# Side-chain replacements in a minibinder against a putative lumazine-binding protein

Target, a putative lumazine-binding protein from bacterium A37T11 (possibly a single domain of it): MKMIVTPLFSAFIIFTSFTASKADGKPSNVSAVNNTLAQYVATVTQGRADHLDQLFSDSFTQRINGSGKANTFNKSQTIGLLKANKNIQQQCTTTFSIVDENNGCSIAKVEMKYPSFTKVDYVTITKDEKGYQVSQVVTTFK

Starting minibinder, 81 residues: MYLDIVRAYLNNAKGKPVSNGGIIFRILQIILAMSPKEQKKAEEILIKFLKEQGVEVDEKKFRKKFKKAVKKAEKEFKENR

Here is the predicted structure of the unmutated complex.
């Protein structure tokens, strides 16, 4: 088996060690949002394809910033593409953080740095009766 | 830039089982974000990659499958609004 050993887990571990405040003592929406974000990142960087139906909202859309005719994808299309990349680890250095939040809506930025480009996902995580799910992703490259 | 993205995704698949249809599908999202001119170049990159992996490629059949995959995805996108 030809395997490229990557240090991608160290970037992920550093982000997940960011601890929430204890001002109120209750488990918070911050923990649930971070768990949803971590699941999303594992899906797109490590090929973890379990529970994708629960990760994405039924109204999920993803837009890839480009000039093609079909640059917006729905839930079933996105899940299908993620499953096609099951168990494929991306050779990139990944960082992510929550960049804004308001009333059950959180915006995260996920940067996946490859040798010659960076893939940037702006991830919208929203709460509904099923809990926190990814409801929108806007993907661009730099 | 998009061609570099295609190459990066293909590099992740090196040494793993690949098929003509499977490789197209794995990167279809990126392909659909490209202009038609860029898609033509991506098609050629895919053919070269498969040959380098030892996969026999009938270029006429592959190009037909590539065009069919793109058209099918564009149709499904329209119907899923």
């Amino acid at each position: 088996m030809k395997m490229i050993v990557t240090p991608l887990f160290s970037a992920f571990i550093i982000f997940t060690s960011f601890t929430a405040s204890k001002a109120d003592g209750k488990p918070s929406n911050v923990s649930a949002v971070n768990n949803t974000l971590a699941q999303y990142v594992a899906t797109v960087t490590q090929g973890r394809a379990d529970h994708l139906d629960q990760l994405f909202s039924d109204s999920f859309t993803q837009r890839i910033n480009g000039s093609g005719k079909a640059n917006t994808f729905n839930k079933s299309q996105t899940i299908g593409l993620l499953k096609a990349n099951k168990n494929i680890q991306q050779q990139c250095t990944t960082t992510f953080s929550i960049v804004d939040e308001n009333n059950g809506c959180s915006i995260a930025k996920v940067e996946m740095k490859y040798p010659s480009f960076t893939k940037v996902d702006y991830v919208t995580i929203t709460k509904d009766e099923k809990g926190y799910q990814v409801s929108q992703v806007v993907t661009t490259f730099k | 830039m998009y061609l570099d993205i295609v190459r990066a995704y293909l590099n992740n698949a090196k040494g793993k089982p690949v098929s003509n249809g499977g490789i197209i599908f794995r990167i279809l999202q990126i392909i659909l974000a490209m202009s038609p001119k860029e898609q033509k170049k991506a098609e050629e990159i895919l053919i070269k990659f498969l040959k380098e992996q030892g996969v026999e490629v009938d270029e006429k059949k592959f190009r037909k499958k590539f065009k069919k995959a793109v058209k099918k995805a564009e149709k499904e996108f329209k119907e899923n609004r």

The target site combined strands bearing I64, F73, F117 and F141, a helical stretch from Q77 to N85, and loop residues including S67 and N87 to Q91. All structures and binding outcomes here were computed, and none was measured. The starting design, the first incumbent, had no reliable placement on the target.

## L32R and M34I

Predicted affinity fell with L32R in binder helix 2 and M34I in the following loop. Neither design docked convincingly, so contacts could not explain the result.

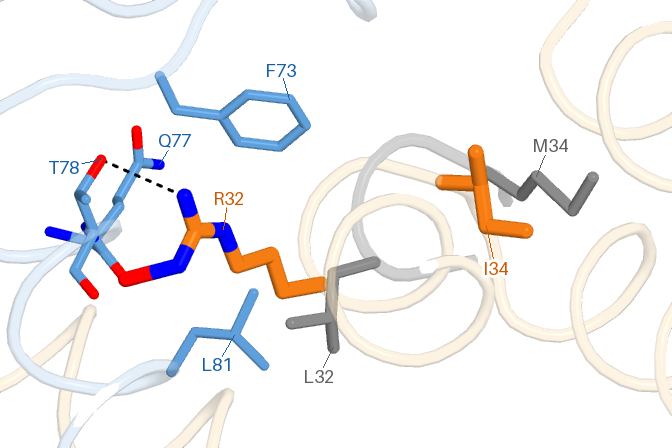
L32R and M34I near target F73, Q77, T78 and L81, with the old binder overlaid on the new pose (old side chains gray, new orange, target residues blue). Dashes in these pictures mark polar contacts in a single prediction; only those that persist from model to model count as bonds in the text.

## L32D

With L32D alone, the modelled interface deteriorated. Placement remained uncertain, but both mutants with a charge here had lost ground, hinting at a preference for a nonpolar side chain.

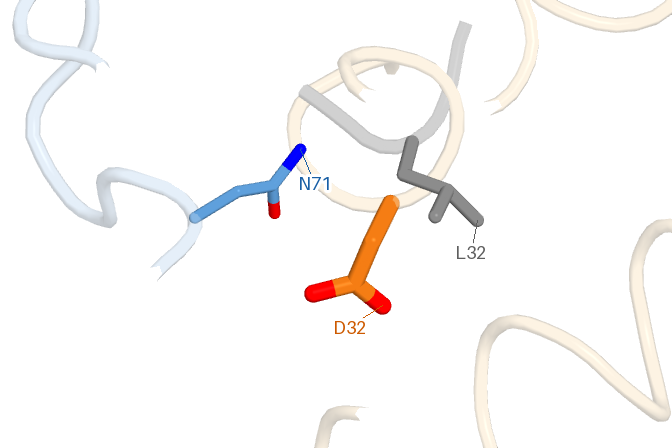
L32D near target N71, with the old binder overlaid on the new pose.

## A33Y and N80H

The mutant pairing A33Y in helix 2 with N80H in helix 4 was expected to be a weaker binder. It offered no trustworthy contacts to interpret, and the starting design stayed.

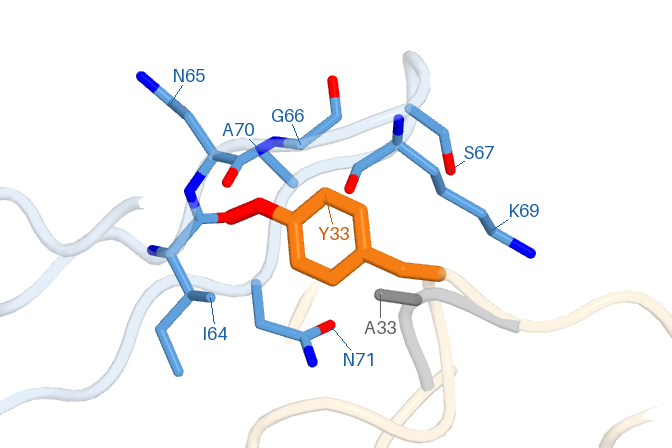
A33Y near target I64, G66 and N71, with the old binder overlaid on the new pose.

## F25E

Computed binding went up with F25E in helix 2, and this mutant became the incumbent. The binder now had a defined placement, with E25 grazing target L81 and A84. Such light contact suggested that removing phenylalanine may have mattered more than any bond made by glutamate.

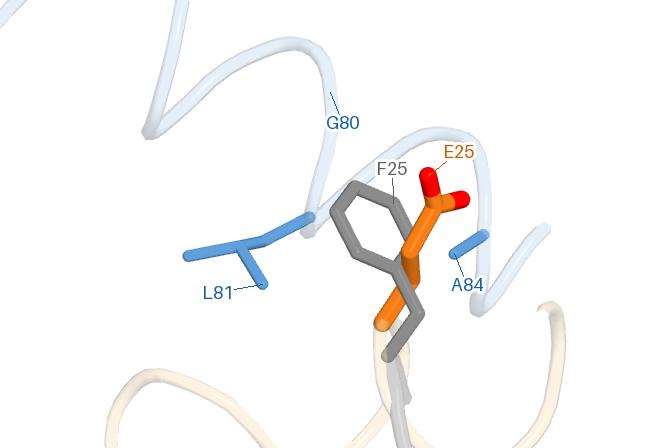
F25E beside target G80, L81 and A84.

## A33L and R81Q

Together, A33L and the C-terminal R81Q improved the modelled interface, and both were kept. A33 had rested against target I64, with a backbone hydrogen bond to G68; L33 lacked that bond but covered I64 and G66. Q81 brushed target A70, whereas R81 had no steady partner.

Hydrogen bonds appeared from binder N11, L32 and N80 to target Q91, K69 and T72, respectively. Those from Y9 and R26 to target K119 and N85 disappeared, as did Y2's packing against F141. Leucine plausibly filled the nonpolar patch better, though its contribution was not isolated.

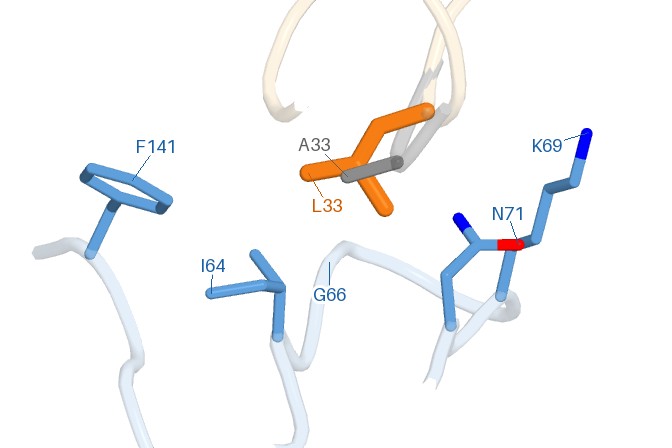
A33L among target I64, G66, K69, N71 and F141.

## Y9T and R26Y

Predicted affinity fell sharply with Y9T in helix 1 and R26Y in helix 2. Y9 had only skimmed target Q90, Y114, K119 and F141, while R26 had hydrogen-bonded to the A84 backbone and lain along A84, N85 and I88. The mutant could not be placed reliably, and either replacement might have been responsible.

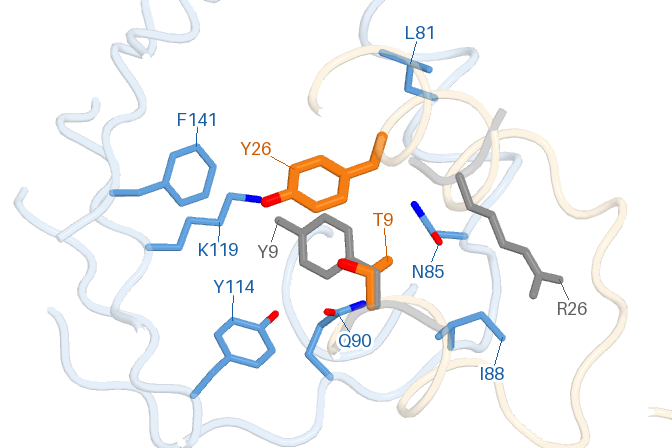
R26Y and Y9T overlaid on the earlier pose, near target N85, I88, Y114 and K119.

## R26E

R26E by itself sent computed binding far down, and the docking became uncertain. Arginine can donate a hydrogen bond to a backbone carbonyl such as that of target A84, while its long stem packs alongside. Glutamate is shorter and lacks that donor, which probably explained the loss.

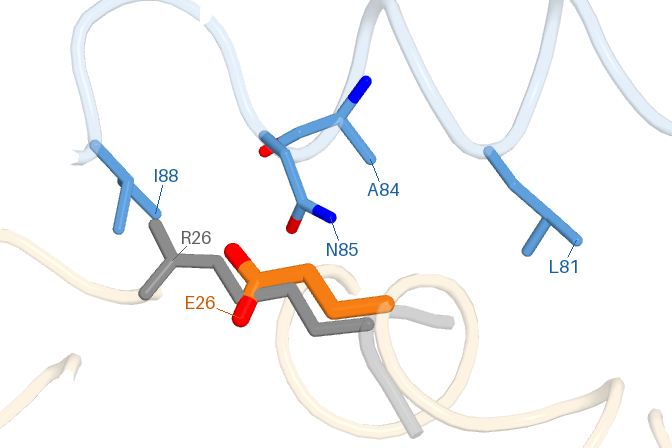
R26E beside target L81, A84, N85 and I88.

## F77A

Predicted affinity rose with F77A in helix 4, making this the new incumbent. F77 had leaned on target F73 and Q77, whereas A77 sat against N71. Binder Y2 gained packing and a hydrogen bond with target S67, and the L33 backbone also bonded to S67. The smaller side chain may have let the binder settle more closely there.

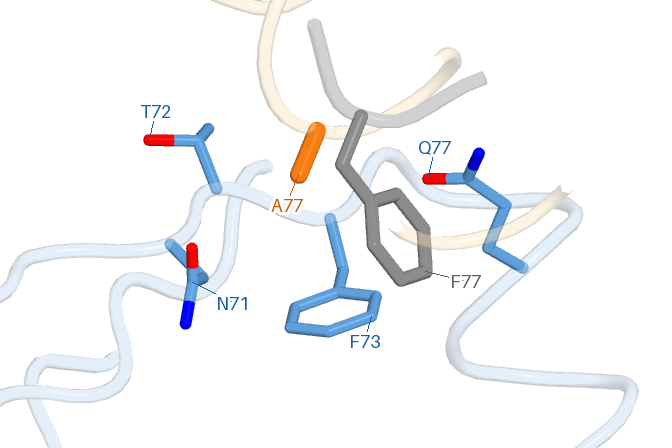
F77A near target N71, T72, F73 and Q77.

## G22E

The modelled interface deteriorated greatly with G22E in helix 2. G22 had made no lasting target contact, yet the mutant had no dependable placement. The contacts did not explain why.

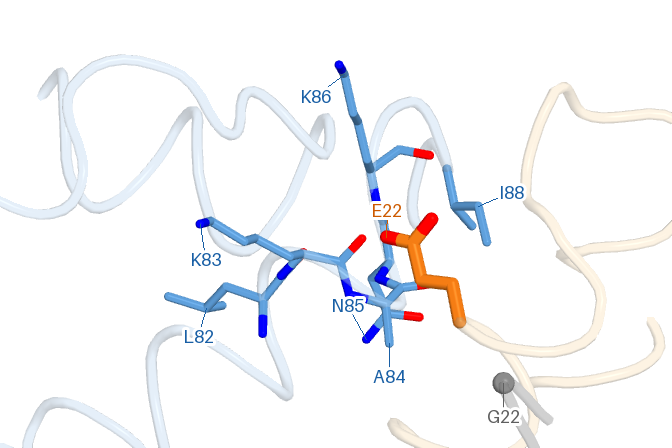
G22E overlaid on the earlier pose, near target K83, A84, N85 and K86.

## L33H

The L33H mutant was expected to be a much weaker binder. L33 had nestled against target I64, G66 and F141, and with histidine the binding mode was unresolved. A rigid, polar ring probably suited this largely nonpolar patch poorly, consistent with the earlier mutant containing A33Y.

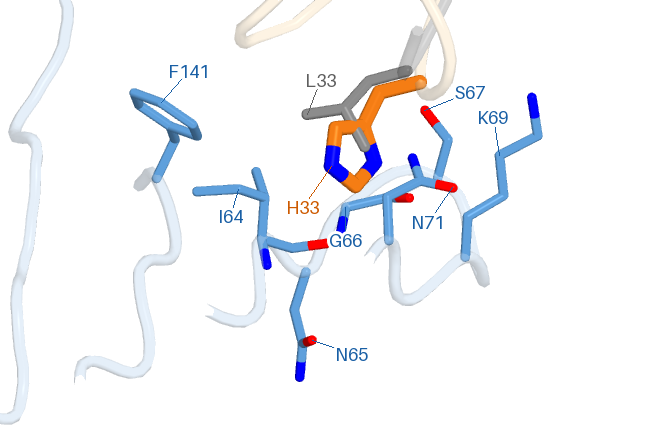
L33H overlaid on the earlier pose, near target I64, G66, S67 and F141.

## I30V

I30V in helix 2 left predicted affinity essentially unchanged, and the incumbent kept I30. Isoleucine had packed against target F141, which valine only just reached. A slightly smaller nonpolar side chain appeared tolerable.

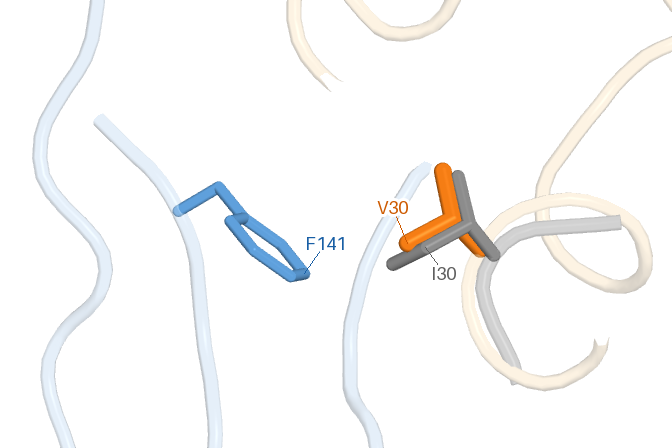
I30V beside target F141.

## A8M and Q81N

Computed binding went down steeply when A8M in helix 1 accompanied Q81N. M8 extended alanine's contact with target F117 to Y114. N81 lost glutamine's hydrogen bond to the target A70 backbone and merely grazed G68 to A70.

The binder shifted: D4 engaged target S116 and F117, and N12 met I88, but Y2 lost its hold on S67. Either the added bulk or the shortened amide could have caused this.

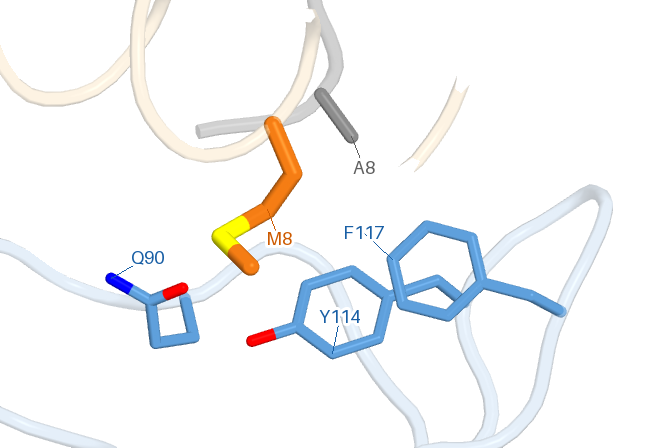
A8M near target Q90, Y114 and F117.

## I5M

With I5M in helix 1, predicted affinity fell. Both side chains contacted target F117 and F141, so no lost partner explained it. Branched isoleucine may have fitted those rings better than flexible methionine.

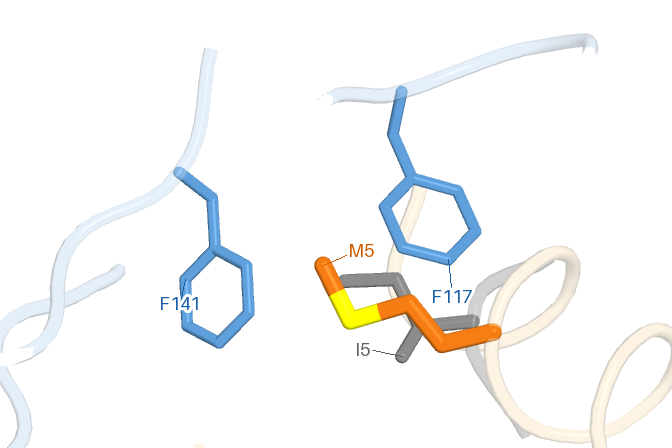
I5M beside target F117 and F141.

## D4I

D4I in helix 1 made the modelled interface deteriorate severely. D4 had made only glancing contact with target S116 and F117, too little to explain why the mutant lacked a reliable placement. This peripheral position perhaps needed a polar side chain.

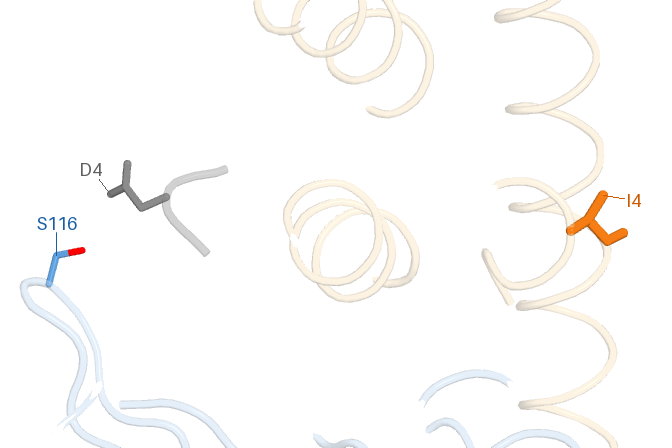
D4I overlaid on the earlier pose, near target S116.

## Q81W

Computed binding went down with Q81W. Tryptophan exchanged the hydrogen bond to the target A70 backbone for faint contact with R63 and T72, and binder Y2 and L33 lost bonds to target S67. As with Q81N, glutamine's combination of reach and amide chemistry seemed hard to replace.

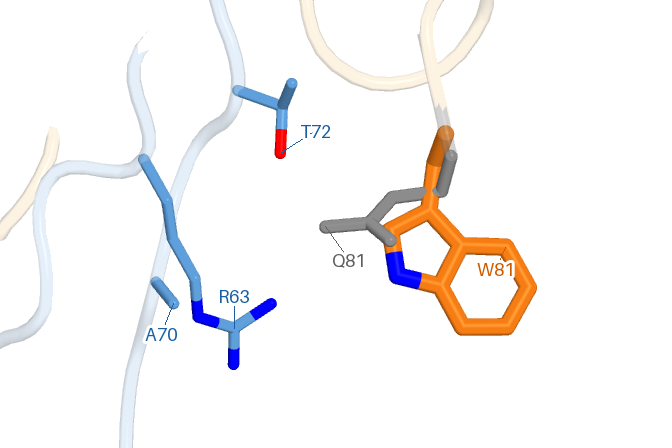
Q81W near target R63, A70 and T72.

## G22E and I27N

Predicted affinity rose markedly with G22E and I27N together in helix 2, and both were kept. E22 lightly touched target A84, while neither I27 nor N27 had a steady target partner. Binder E25 gained packing against target G80, and R26 a hydrogen bond to N85.

G22E alone had been very unfavorable on the same incumbent, so adding I27N made the difference, perhaps by changing how helix 2 sat within the binder. I27N was never tried alone, leaving open whether E22 helped.

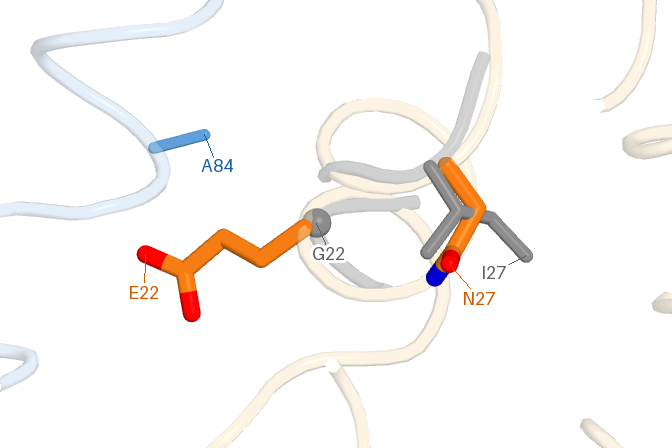
G22E and I27N, shown with target A84.

## The resulting design

The best design overall carried G22E, F25E, I27N, A33L, F77A and R81Q. It had a confidently modelled interface and was expected to be a far stronger binder than the start.

Final sequence: MYLDIVRAYLNNAKGKPVSNGEIIERNLQIILLMSPKEQKKAEEILIKFLKEQGVEVDEKKFRKKFKKAVKKAEKEAKENQ

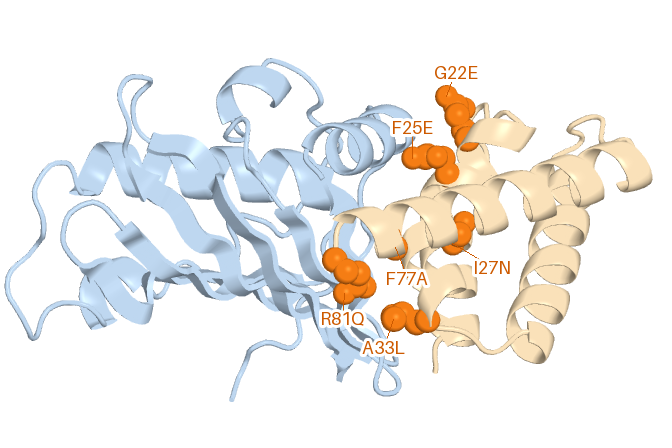
The final complex, with the target pale blue, the binder pale orange and side chains differing from the start as orange spheres.

## What this target wants from a binder

The predictions favored nonpolar side chains over the target's strands: binder M1, I5, A8 and I30 on the F117 and F141 patch, L33 against I64 and G66, and L32 against N71 and F73. Alanine was preferred to phenylalanine at binder position 77, and glutamate to phenylalanine at 25.

Around this core, they favored hydrogen-bonding side chains with enough reach, notably binder R26 to target A84 and N85, Y2 to S67, and Q81 to A70. Binder N12, Q29 and N80 added bonds to target Q90, Q62 and T72, respectively.

The predictions argued against charge at binder position 32, polar rings at 33, giving up R26 or Q81, methionine at 5, isoleucine at 4, and E22 without N27.